# Tracing a minibinder's interface with integration host factor subunit beta

The target was integration host factor subunit beta from Alphaproteobacteria, part of a protein that bends bacterial DNA. The site spanned helices and strands, combining a broad hydrophobic surface with a stretch rich in lysine and arginine. The binder had 64 residues, arranged as two helices joined by a short loop.

Target sequence: MIKSELVLRIAEQNPHLYQRDVENIVNAILDTIVDALARGDRVELRGFGAFSVKKRDARIGRNPRTGETVPVSEKVIPVFKTGKEMRLRLNGGSSASGTAGGEQTQPAIAARAVD

Starting binder: SPEEMITAGLVYAVVNELFEYLAELLEEMEEGGEDEEDIEEVKEIMESYEEGLEALEEYLRKAQ

Modelled complex:
């Protein structure tokens, strides 16, 4: 689903909002999450997973063509990890909340099993 | 549920945007002659993104 499709879906489900207002809200949310990650912050989306960062320290690199040393700036590498709960929900299952036991209710709902 | 679809769509949009950022970063790293181990680490991270995108795309298709 691309962003424009997401905006249309939200607007359809919320007919009291103009599509432009929905678009602005979606963009603000996306920008907020991306900006937080750019600062090195962790963003957790309960039930879906977490975004975190891995920082690479600034260092001195070398231009392979000239042999000159070149400063390499610190970089922030975003990491996304899906939650176990999200995989269960996305594959059509829900977390087992009732009967505990070694029954057929398994989180082994692989993507193939849901396809 | 409509709330779950909206959330999944937002997560998809963020993951996709960050994946594009990683692709740009990887190009810079390869052009700048960074260590192969660092380049491979970024590629592994991008694979995790692809897995997440796949799962989210499947969910969003089935929510039709």
């Amino acid at each position: 689903m691309i962003k424009s499709e997401l905006v249309l879906r939200i607007a359809e489900q919320n007919p009291h909002l103009y599509q432009r207002d929905v678009e602005n809200i979606v963009n603000a949310i996306l920008d907020t999450i991306v900006d937080a990650l750019a600062r090195g912050d962790r963003v957790e989306l309960r039930g879906f997973g977490a975004f975190s960062v891995k920082k690479r320290d600034a260092r001195i690199g070398r231009n392979p063509r000239t042999g000159e040393t070149v400063p390499v700036s610190e970089k922030v590498i975003p990491v996304f990890k899906t939650g176990k709960e999200m995989r269960l929900r996305l594959n059509g299952g829900s977390s087992a909340s009732g009967t505990a036991g070694g029954e057929q209710t398994q989180p082994a709902i692989a993507a193939r099993a849901v396809d | 549920s409509p709330e779950e679809m909206i959330t999944a769509g937002l997560v998809y949009a963020v993951v996709n945007e960050l994946f594009e950022y990683l692709a740009e970063l990887l190009e810079e790293m390869e052009e700048g002659g960074e260590d192969e181990e660092d380049i491979e680490e970024v590629k592994e991270i991008m694979e995790s993104y692809e897995e997440g995108l796949e799962a989210l795309e499947e969910y969003l298709r089935k929510a039709q």

Every structure here was computed, and every binding outcome was judged from those predicted structures rather than measured. Each variant was built on and compared with the working design, meaning the best sequence up to that point.

## 1. Ile6→Met/Asp35→Asn/Glu58→Asp

Binder Ile6, in the first helix, rested on target Ile10, and Asp35 in the loop grazed target Arg59. Glu58, in the binder's second helix, had no steady partner.

Predicted binding was essentially unchanged, and the starting design stayed. Met6 still met target Ile10, Asn35 only brushed target Arg59 and Arg62, and Asp58 remained unengaged. These conservative replacements apparently offered little that was new.

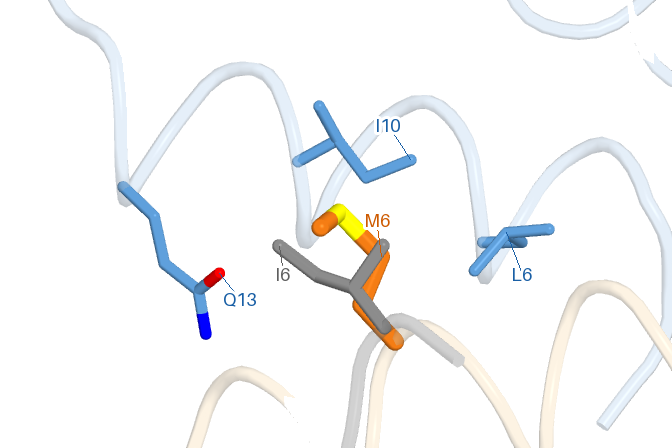
Ile6→Met beside target Leu6, Ile10 and Gln13, with the old side chain gray, the new one orange and target residues blue. Here and below, any dashes link polar atoms that lie close in one sampled model; a bond that most other predictions lack is treated as absent in the text.

## 2. Thr7→Phe

Thr7, in the binder's first helix, lay against target Phe48.

The replacement made little difference to predicted binding and was not kept. The ring reached target Leu45 and Pro107 as well as Phe48, but binder Met5 lost its contact with target Arg9, so gains and losses may have cancelled.

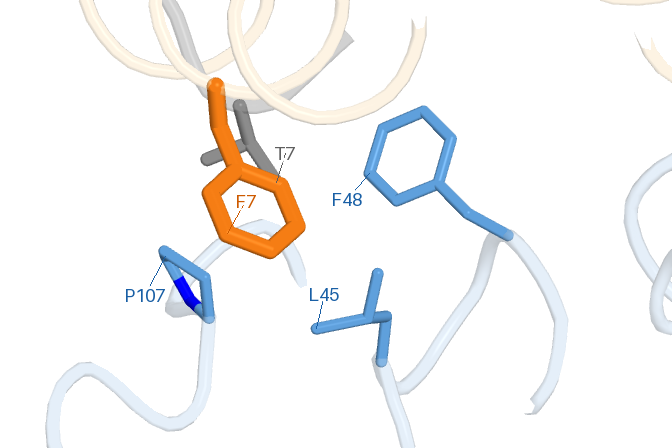
Thr7→Phe with target Leu45, Phe48 and Pro107.

## 3. Gly32→Arg/Asp35→Pro

Gly32 ended the binder's first helix and just reached target Arg62, while Asp35 made its glancing contact with target Arg59.

The pair was predicted to strengthen binding and entered the working design. Pro35 settled against target Gly61 and Val72. Target Lys75 gained packing from binder Met29 and a salt bridge from binder Glu34, which left target Arg59. Proline may have stiffened the loop in a useful shape, although Arg32 placed a like charge near Lys75. Neither replacement was tested alone, so the credit could not be divided.

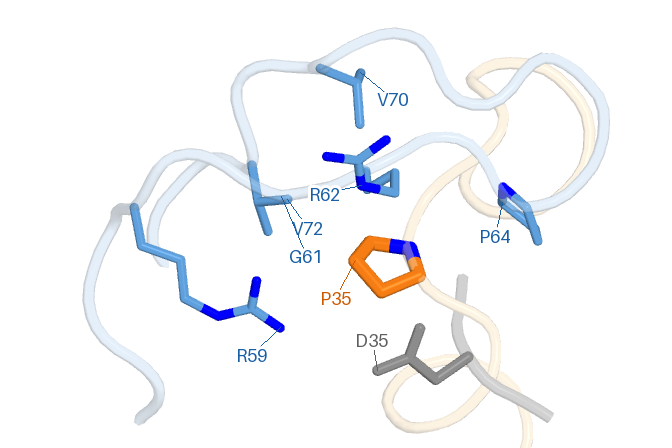
Asp35→Pro with target Arg59, Gly61, Arg62 and Val72.

## 4. Glu3→Ala/Ala55→Leu

Binder Glu3, early in the first helix, had no lasting target contact. Ala55, in the second, skimmed target Thr82, Met86 and Leu90.

Predicted binding stayed about level, and neither replacement was retained. Ala3 found no partner, while Leu55 packed against target Thr82, Arg87 and Leu90. The contacts did not explain why this closer fit brought no benefit.

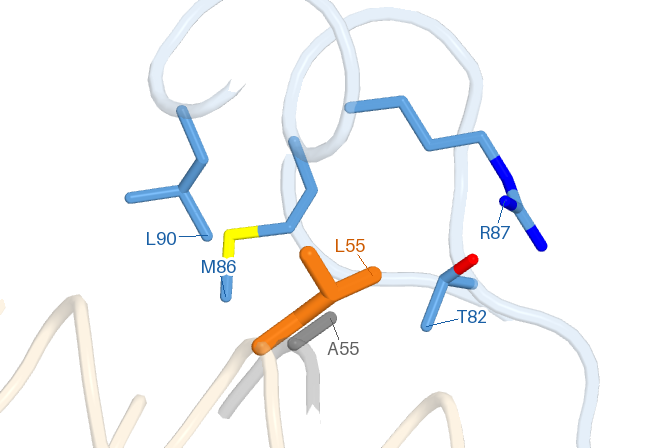
Ala55→Leu among target Thr82, Met86, Arg87 and Leu90.

## 5. Gly52→Ser

Gly52, in the binder's second helix, lightly touched target Phe80 and Thr82.

Serine left predicted binding much as it was and was set aside. It packed against target Phe80, but binder Tyr49 stopped doing so, and binder Ser48 lost its hydrogen bond to that residue's backbone. The new contact seemed to come at its neighbors' expense.

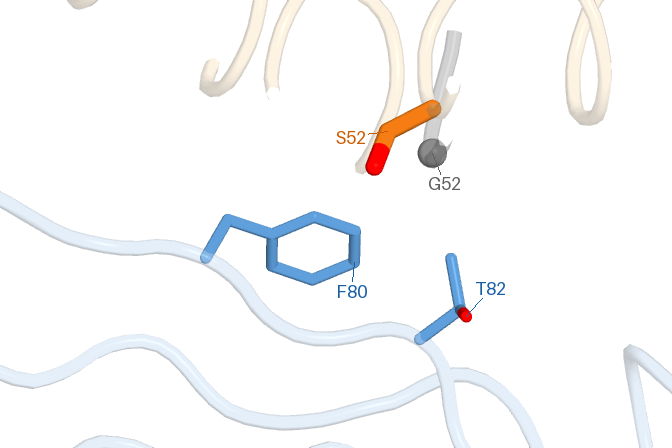
Gly52→Ser next to target Phe80 and Thr82.

## 6. Thr7→Trp/Tyr49→Leu/Glu51→Gln

Binder Thr7 touched target Phe48. In the second helix, Tyr49 lay along target Pro78, Val79 and Phe80 and hydrogen-bonded to the backbone of Pro78 and Val79, while Glu51 grazed target Arg87.

Predicted binding was reduced, and the variant was dropped. Trp7 added contacts with target Pro107 and Ile109, and Gln51 had no steady partner. Leu49 kept target Val79 and Phe80 but lost Pro78 and the hydrogen bonds. Losing tyrosine's hold on the strand was a plausible cause, though the other replacements could have contributed.

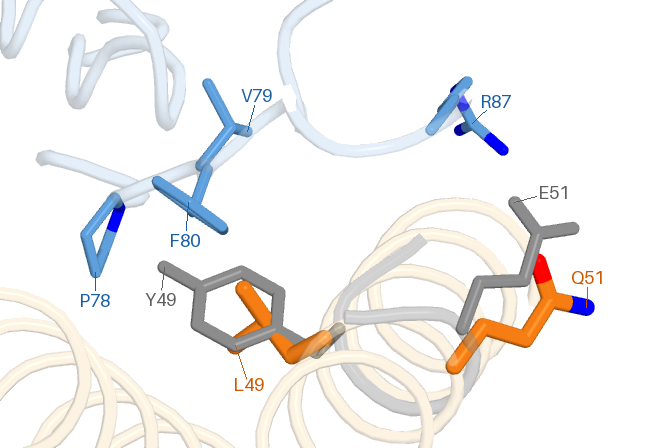
Tyr49→Leu/Glu51→Gln with target Pro78, Val79, Phe80 and Arg87.

## 7. Gly33→Gln

Gly33, in the binder's loop, sat at the fringe of target Arg62, Asn63, Pro64 and Val70.

No clear change in predicted binding followed, so glycine remained. Gln33 only brushed target Asn63 and Val70, suggesting that its amide found nothing to hold.

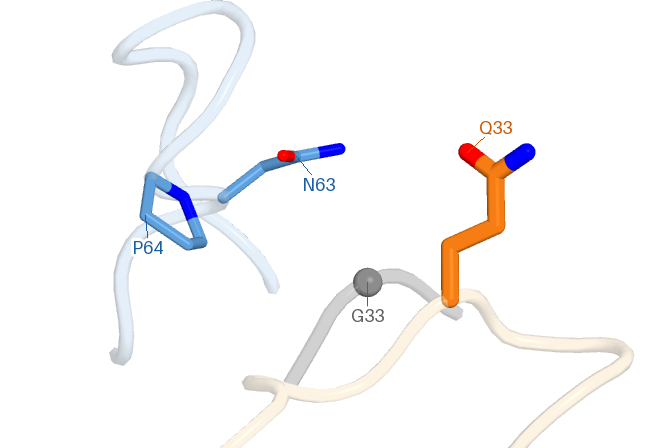
Gly33→Gln near target Asn63 and Pro64.

## 8. Leu22→Tyr/Lys62→Phe

Binder Leu22, in the first helix, pressed against target Pro78. Lys62, near the end of the second, hydrogen-bonded to the backbone of target Leu90.

This variant was predicted to weaken binding greatly and was discarded. Its placement on the target was too uncertain for new contacts to be read. Tyrosine may have crowded the strand, and a phenylalanine side chain cannot donate lysine's hydrogen bond, but neither explanation was isolated.

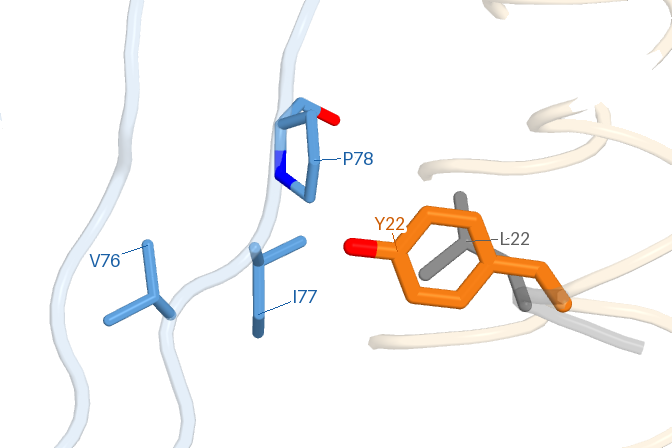
Leu22→Tyr with target Val76, Ile77 and Pro78.

## 9. Leu10→Val/Val15→Met

In the binder's first helix, Leu10 contacted target Leu6, Ile29 and Leu30, and Val15 contacted target Phe51 and Phe80.

Predicted binding hardly moved, and the working design stood. Val10 kept the same partners and added target Val26, while Met15 met the same rings as before. This surface appeared to tolerate some reshaping of hydrophobic side chains.

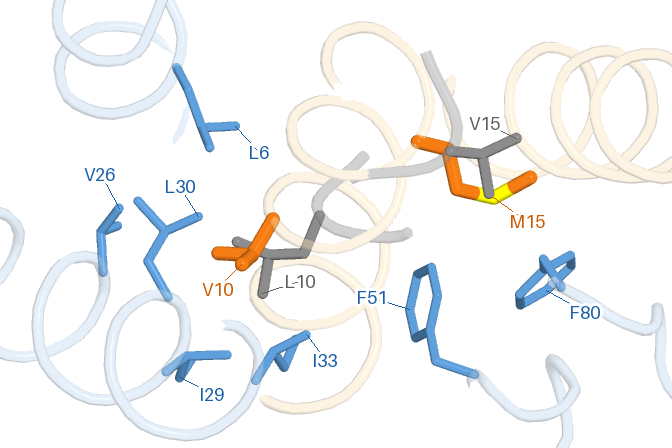
Leu10→Val/Val15→Met with target Leu6, Val26, Ile29, Leu30, Phe51 and Phe80.

## 10. Val11→Ser/Val14→Ala/Lys62→Arg

Binder Val11 packed against target Leu45 and Phe80, and Val14, a helical turn along, against target Ile33 and Phe51. Lys62 bonded to the backbone of target Leu90.

Predicted binding was improved, and all three replacements were carried forward. Ser11 lightly touched target Leu45 and Phe48, and Ala14 retained Phe51. Arg62 hydrogen-bonded to the backbone of target Arg89 and Leu90 and also lay against Leu90. Elsewhere, binder Tyr49 reached target Phe51 but lost its bond to target Val79.

Smaller side chains may have let the helices settle differently, and arginine's guanidinium group is well suited to neighboring backbone carbonyls. Their separate contributions remained unknown.

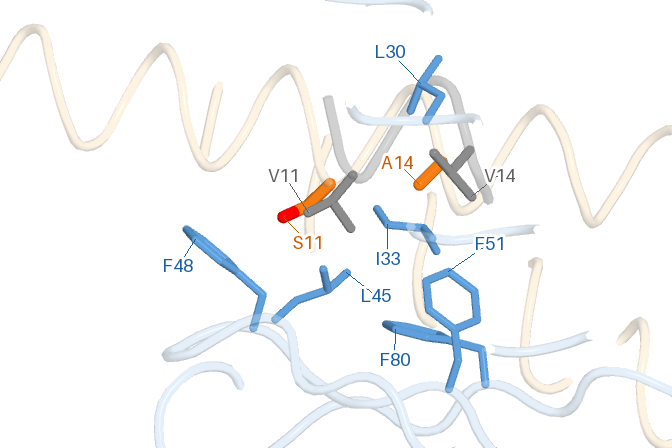
Val11→Ser/Val14→Ala with target Ile33, Leu45, Phe48, Phe51 and Phe80.

## 11. Ala13→Leu

Ala13, in the binder's first helix, rested only on target Leu30.

Leucine improved predicted binding and joined the working design. It kept Leu30 and extended to target Ile2, Lys3 and Leu6, while binder Met5 regained target Arg9. Here the gain belonged to a single replacement, probably because the longer hydrophobic side chain filled space that alanine's methyl group had left open.

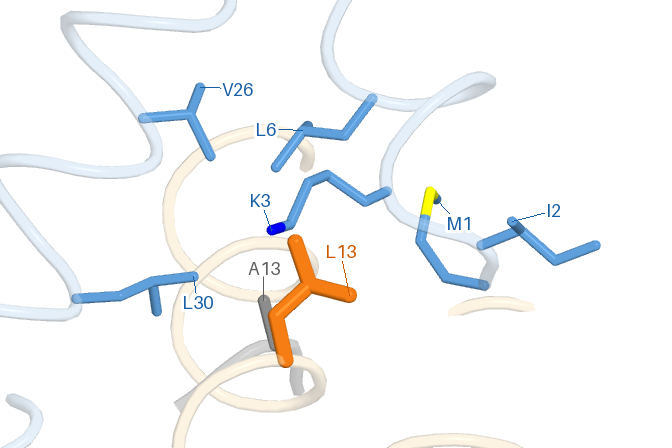
Ala13→Leu among target Ile2, Lys3, Leu6 and Leu30.

## 12. Ala14→Pro

Ala14 sat well inside the binder's first helix, against target Phe51.

Predicted binding fell sharply, and alanine stayed. Pro14 touched target Ile33 and Phe51, but binder Leu13 lost target Leu30. Proline lacks the backbone amide hydrogen that a helix needs, so it probably strained this segment despite making reasonable contacts. The binder's loop, which had accepted Pro35, had no such requirement.

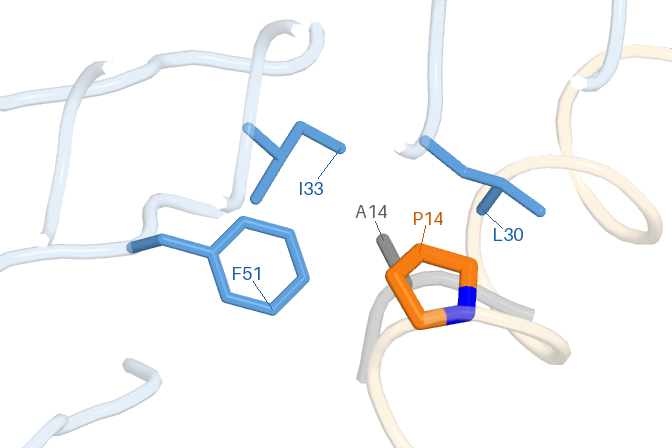
Ala14→Pro with target Leu30, Ile33 and Phe51.

## 13. Gly9→Met/Tyr49→His

Gly9, in the binder's first helix, grazed target Met1 and Leu6. Tyr49 now lay against target Phe51, Pro78, Val79 and Phe80, with a hydrogen bond to the Pro78 backbone.

The pair was predicted to weaken binding severely and was rejected. Met9 contacted target Ile2, Glu5, Leu6 and Arg9, but binder Leu10 lost target Val26, and binder Tyr12 and Leu60 lost target Met1. His49 bonded to the backbone of target Pro78 and Phe80, yet no longer packed against Phe51 or Pro78. Either disturbance could have mattered.

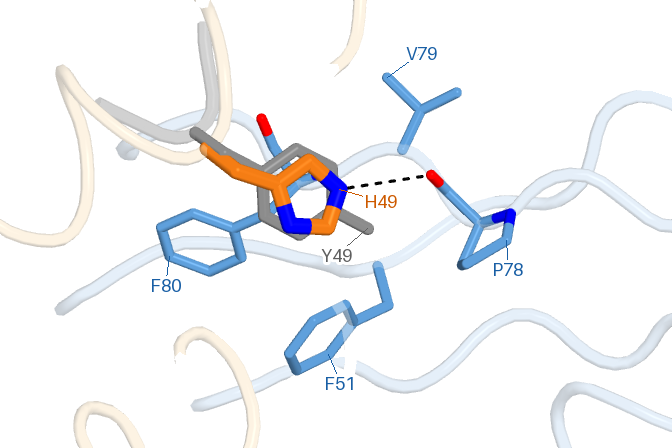
Tyr49→His with target Phe51, Pro78, Val79 and Phe80.

## 14. Gly9→Met/Tyr49→His/Tyr59→Phe

The same pair was joined by a replacement of binder Tyr59, which lay in the second helix against target Phe48, Met86 and Arg89.

Again, predicted binding was far below that of the working design, and nothing was kept. Phe59 preserved tyrosine's partners, while Met9 and His49 made the same contacts as in variant 13. Removing the hydroxyl at position 59 apparently did not repair what the pair had disturbed.

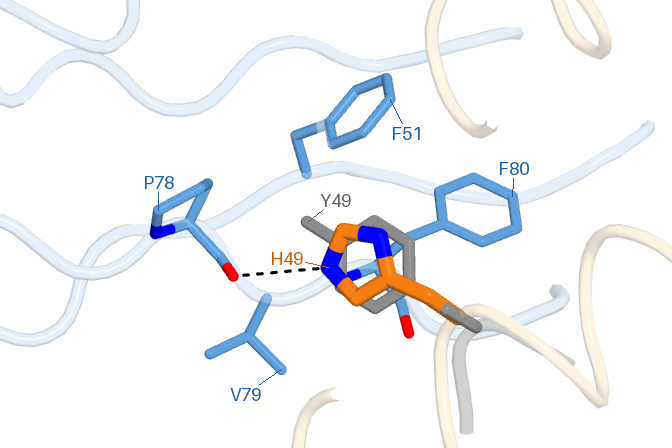
Tyr49→His in the triple variant, beside target Phe51, Pro78, Val79 and Phe80.

## 15. Tyr49→His

This time only binder Tyr49 was replaced, at its seat between target Phe51 and the strand from Pro78 to Phe80.

Histidine reduced predicted binding and was not adopted. It hydrogen-bonded to the backbone of target Pro78 and Phe80, but the smaller, more polar ring again lost packing against Phe51 and Pro78. Hydrogen bonding seemed unable to make up for that. The loss was milder than in variant 13, implying that Met9 had added harm there.

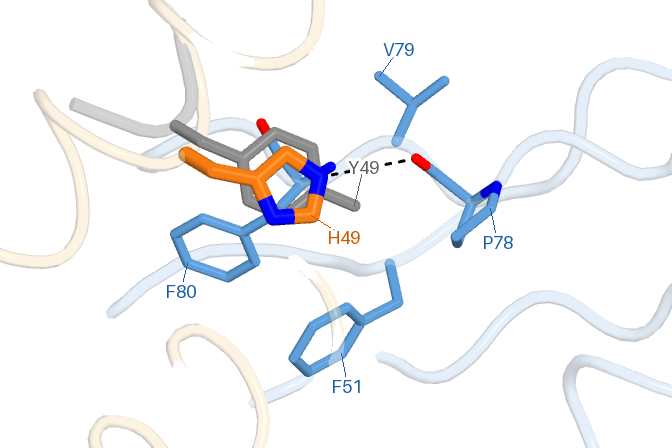
Tyr49→His as a single replacement, with target Phe51, Pro78, Val79 and Phe80.

## 16. Tyr49→Phe

This replacement removed only the hydroxyl of binder Tyr49, the residue that hydrogen-bonded to the backbone of target Pro78.

Phenylalanine was also predicted to weaken binding, so tyrosine remained. Phe49 kept the packing against target Phe51, Pro78, Val79 and Phe80 but made no hydrogen bond. Together with the histidine result, this suggested that the position needed both a large ring and a polar tip. Leucine, in variant 6, had offered neither.

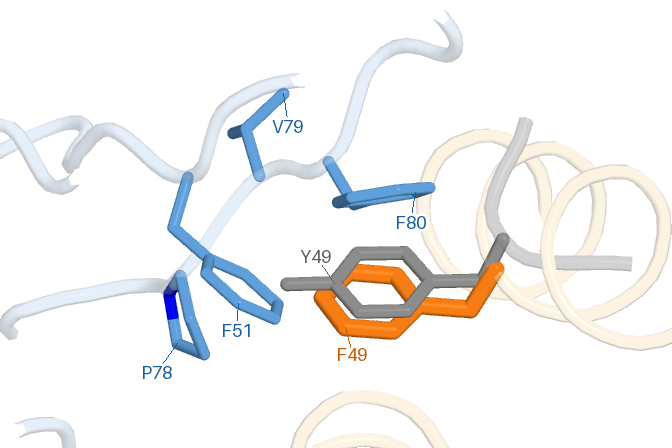
Tyr49→Phe with target Phe51, Pro78, Val79 and Phe80.

## 17. Gly9→Met/Leu56→Ile

Binder Gly9 lightly touched target Met1 and Leu6, and Leu56, in the second helix, leaned on target Phe48.

Predicted binding was reduced, and the pair was dropped. Ile56 scarcely reached Phe48. Met9 again met target Ile2, Glu5, Leu6 and Arg9, while the binder lost packing against target Met1 and Val26. Those losses recurred in every Met9 variant, suggesting that its bulk displaced existing contacts, though Ile56 may have shared the blame.

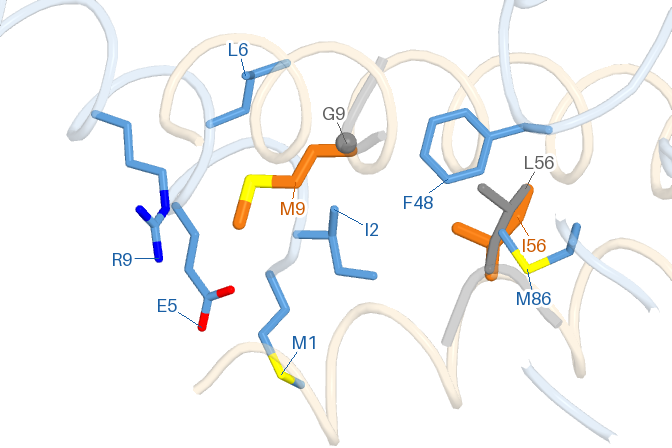
Gly9→Met/Leu56→Ile with target Met1, Ile2, Glu5, Leu6, Arg9 and Phe48.

## 18. Glu17→Arg

Glu17, in the binder's first helix, made only slight contact with target Leu30 and Val34.

Reversing the charge left predicted binding about the same, and glutamate was retained. Arg17 packed against both residues and formed a salt bridge with target Asp31, but it also approached target Lys3. Repulsion there may have offset the attraction.

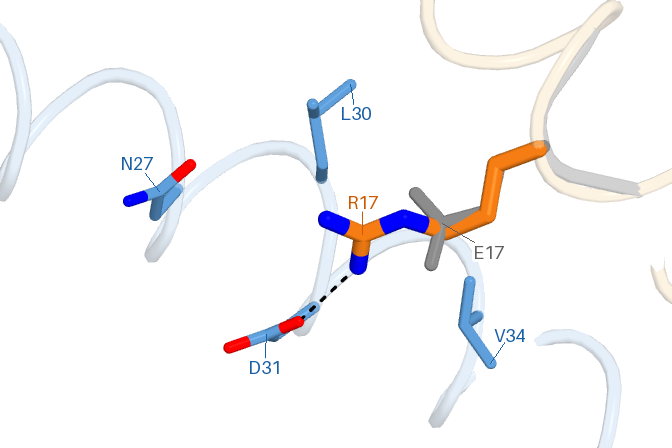
Glu17→Arg with target Asn27, Leu30, Asp31 and Val34.

## The final design and what the target wants

The best design was variant 11, which carried Val11→Ser/Ala13→Leu/Val14→Ala/Gly32→Arg/Asp35→Pro/Lys62→Arg. Its predicted binding was greatly improved over the start, and its interface was modelled with confidence.

Final binder: SPEEMITAGLSYLAVNELFEYLAELLEEMEERGEPEEDIEEVKEIMESYEEGLEALEEYLRRAQ

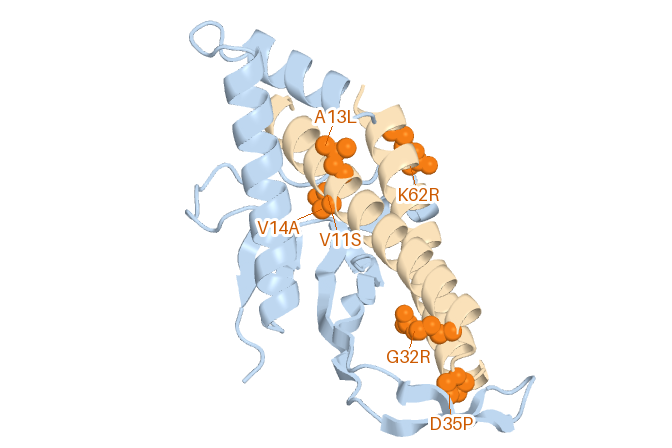
The final complex, with the target pale blue, the binder pale orange and side chains that differ from the start as orange spheres.

The predictions favored a largely hydrophobic first helix. Binder Leu10 and Leu13 covered the area around target Leu6, binder Ala14, Val15 and Leu18 met target Phe51, and binder Tyr21 and Leu22 met target Pro78. Leucine at position 13 was the only improvement traced to a single replacement. Small residues at binder positions 11 and 14 were favored as a group with Arg62, which bonded to the target's backbone.

In the second helix, the predictions preferred tyrosine at position 49, apparently for its combination of aromatic packing and a backbone hydrogen bond. Binder Leu56 and Tyr59 covered target Phe48. Acidic binder residues faced the basic stretch, with Glu34 paired to target Lys75, Asp38 to target Arg56 and Arg59, and Glu41 to target Lys54 and Arg56. Nearby, binder Pro35 and Arg32 were favored together.

The predictions argued against proline at binder position 14, against giving up either the ring or the hydroxyl of Tyr49, against the Leu22→Tyr/Lys62→Phe pair, and probably against bulk at position 9. Added contacts alone often left predicted binding unchanged, and a larger side chain seemed most useful where it filled open space without displacing its neighbors.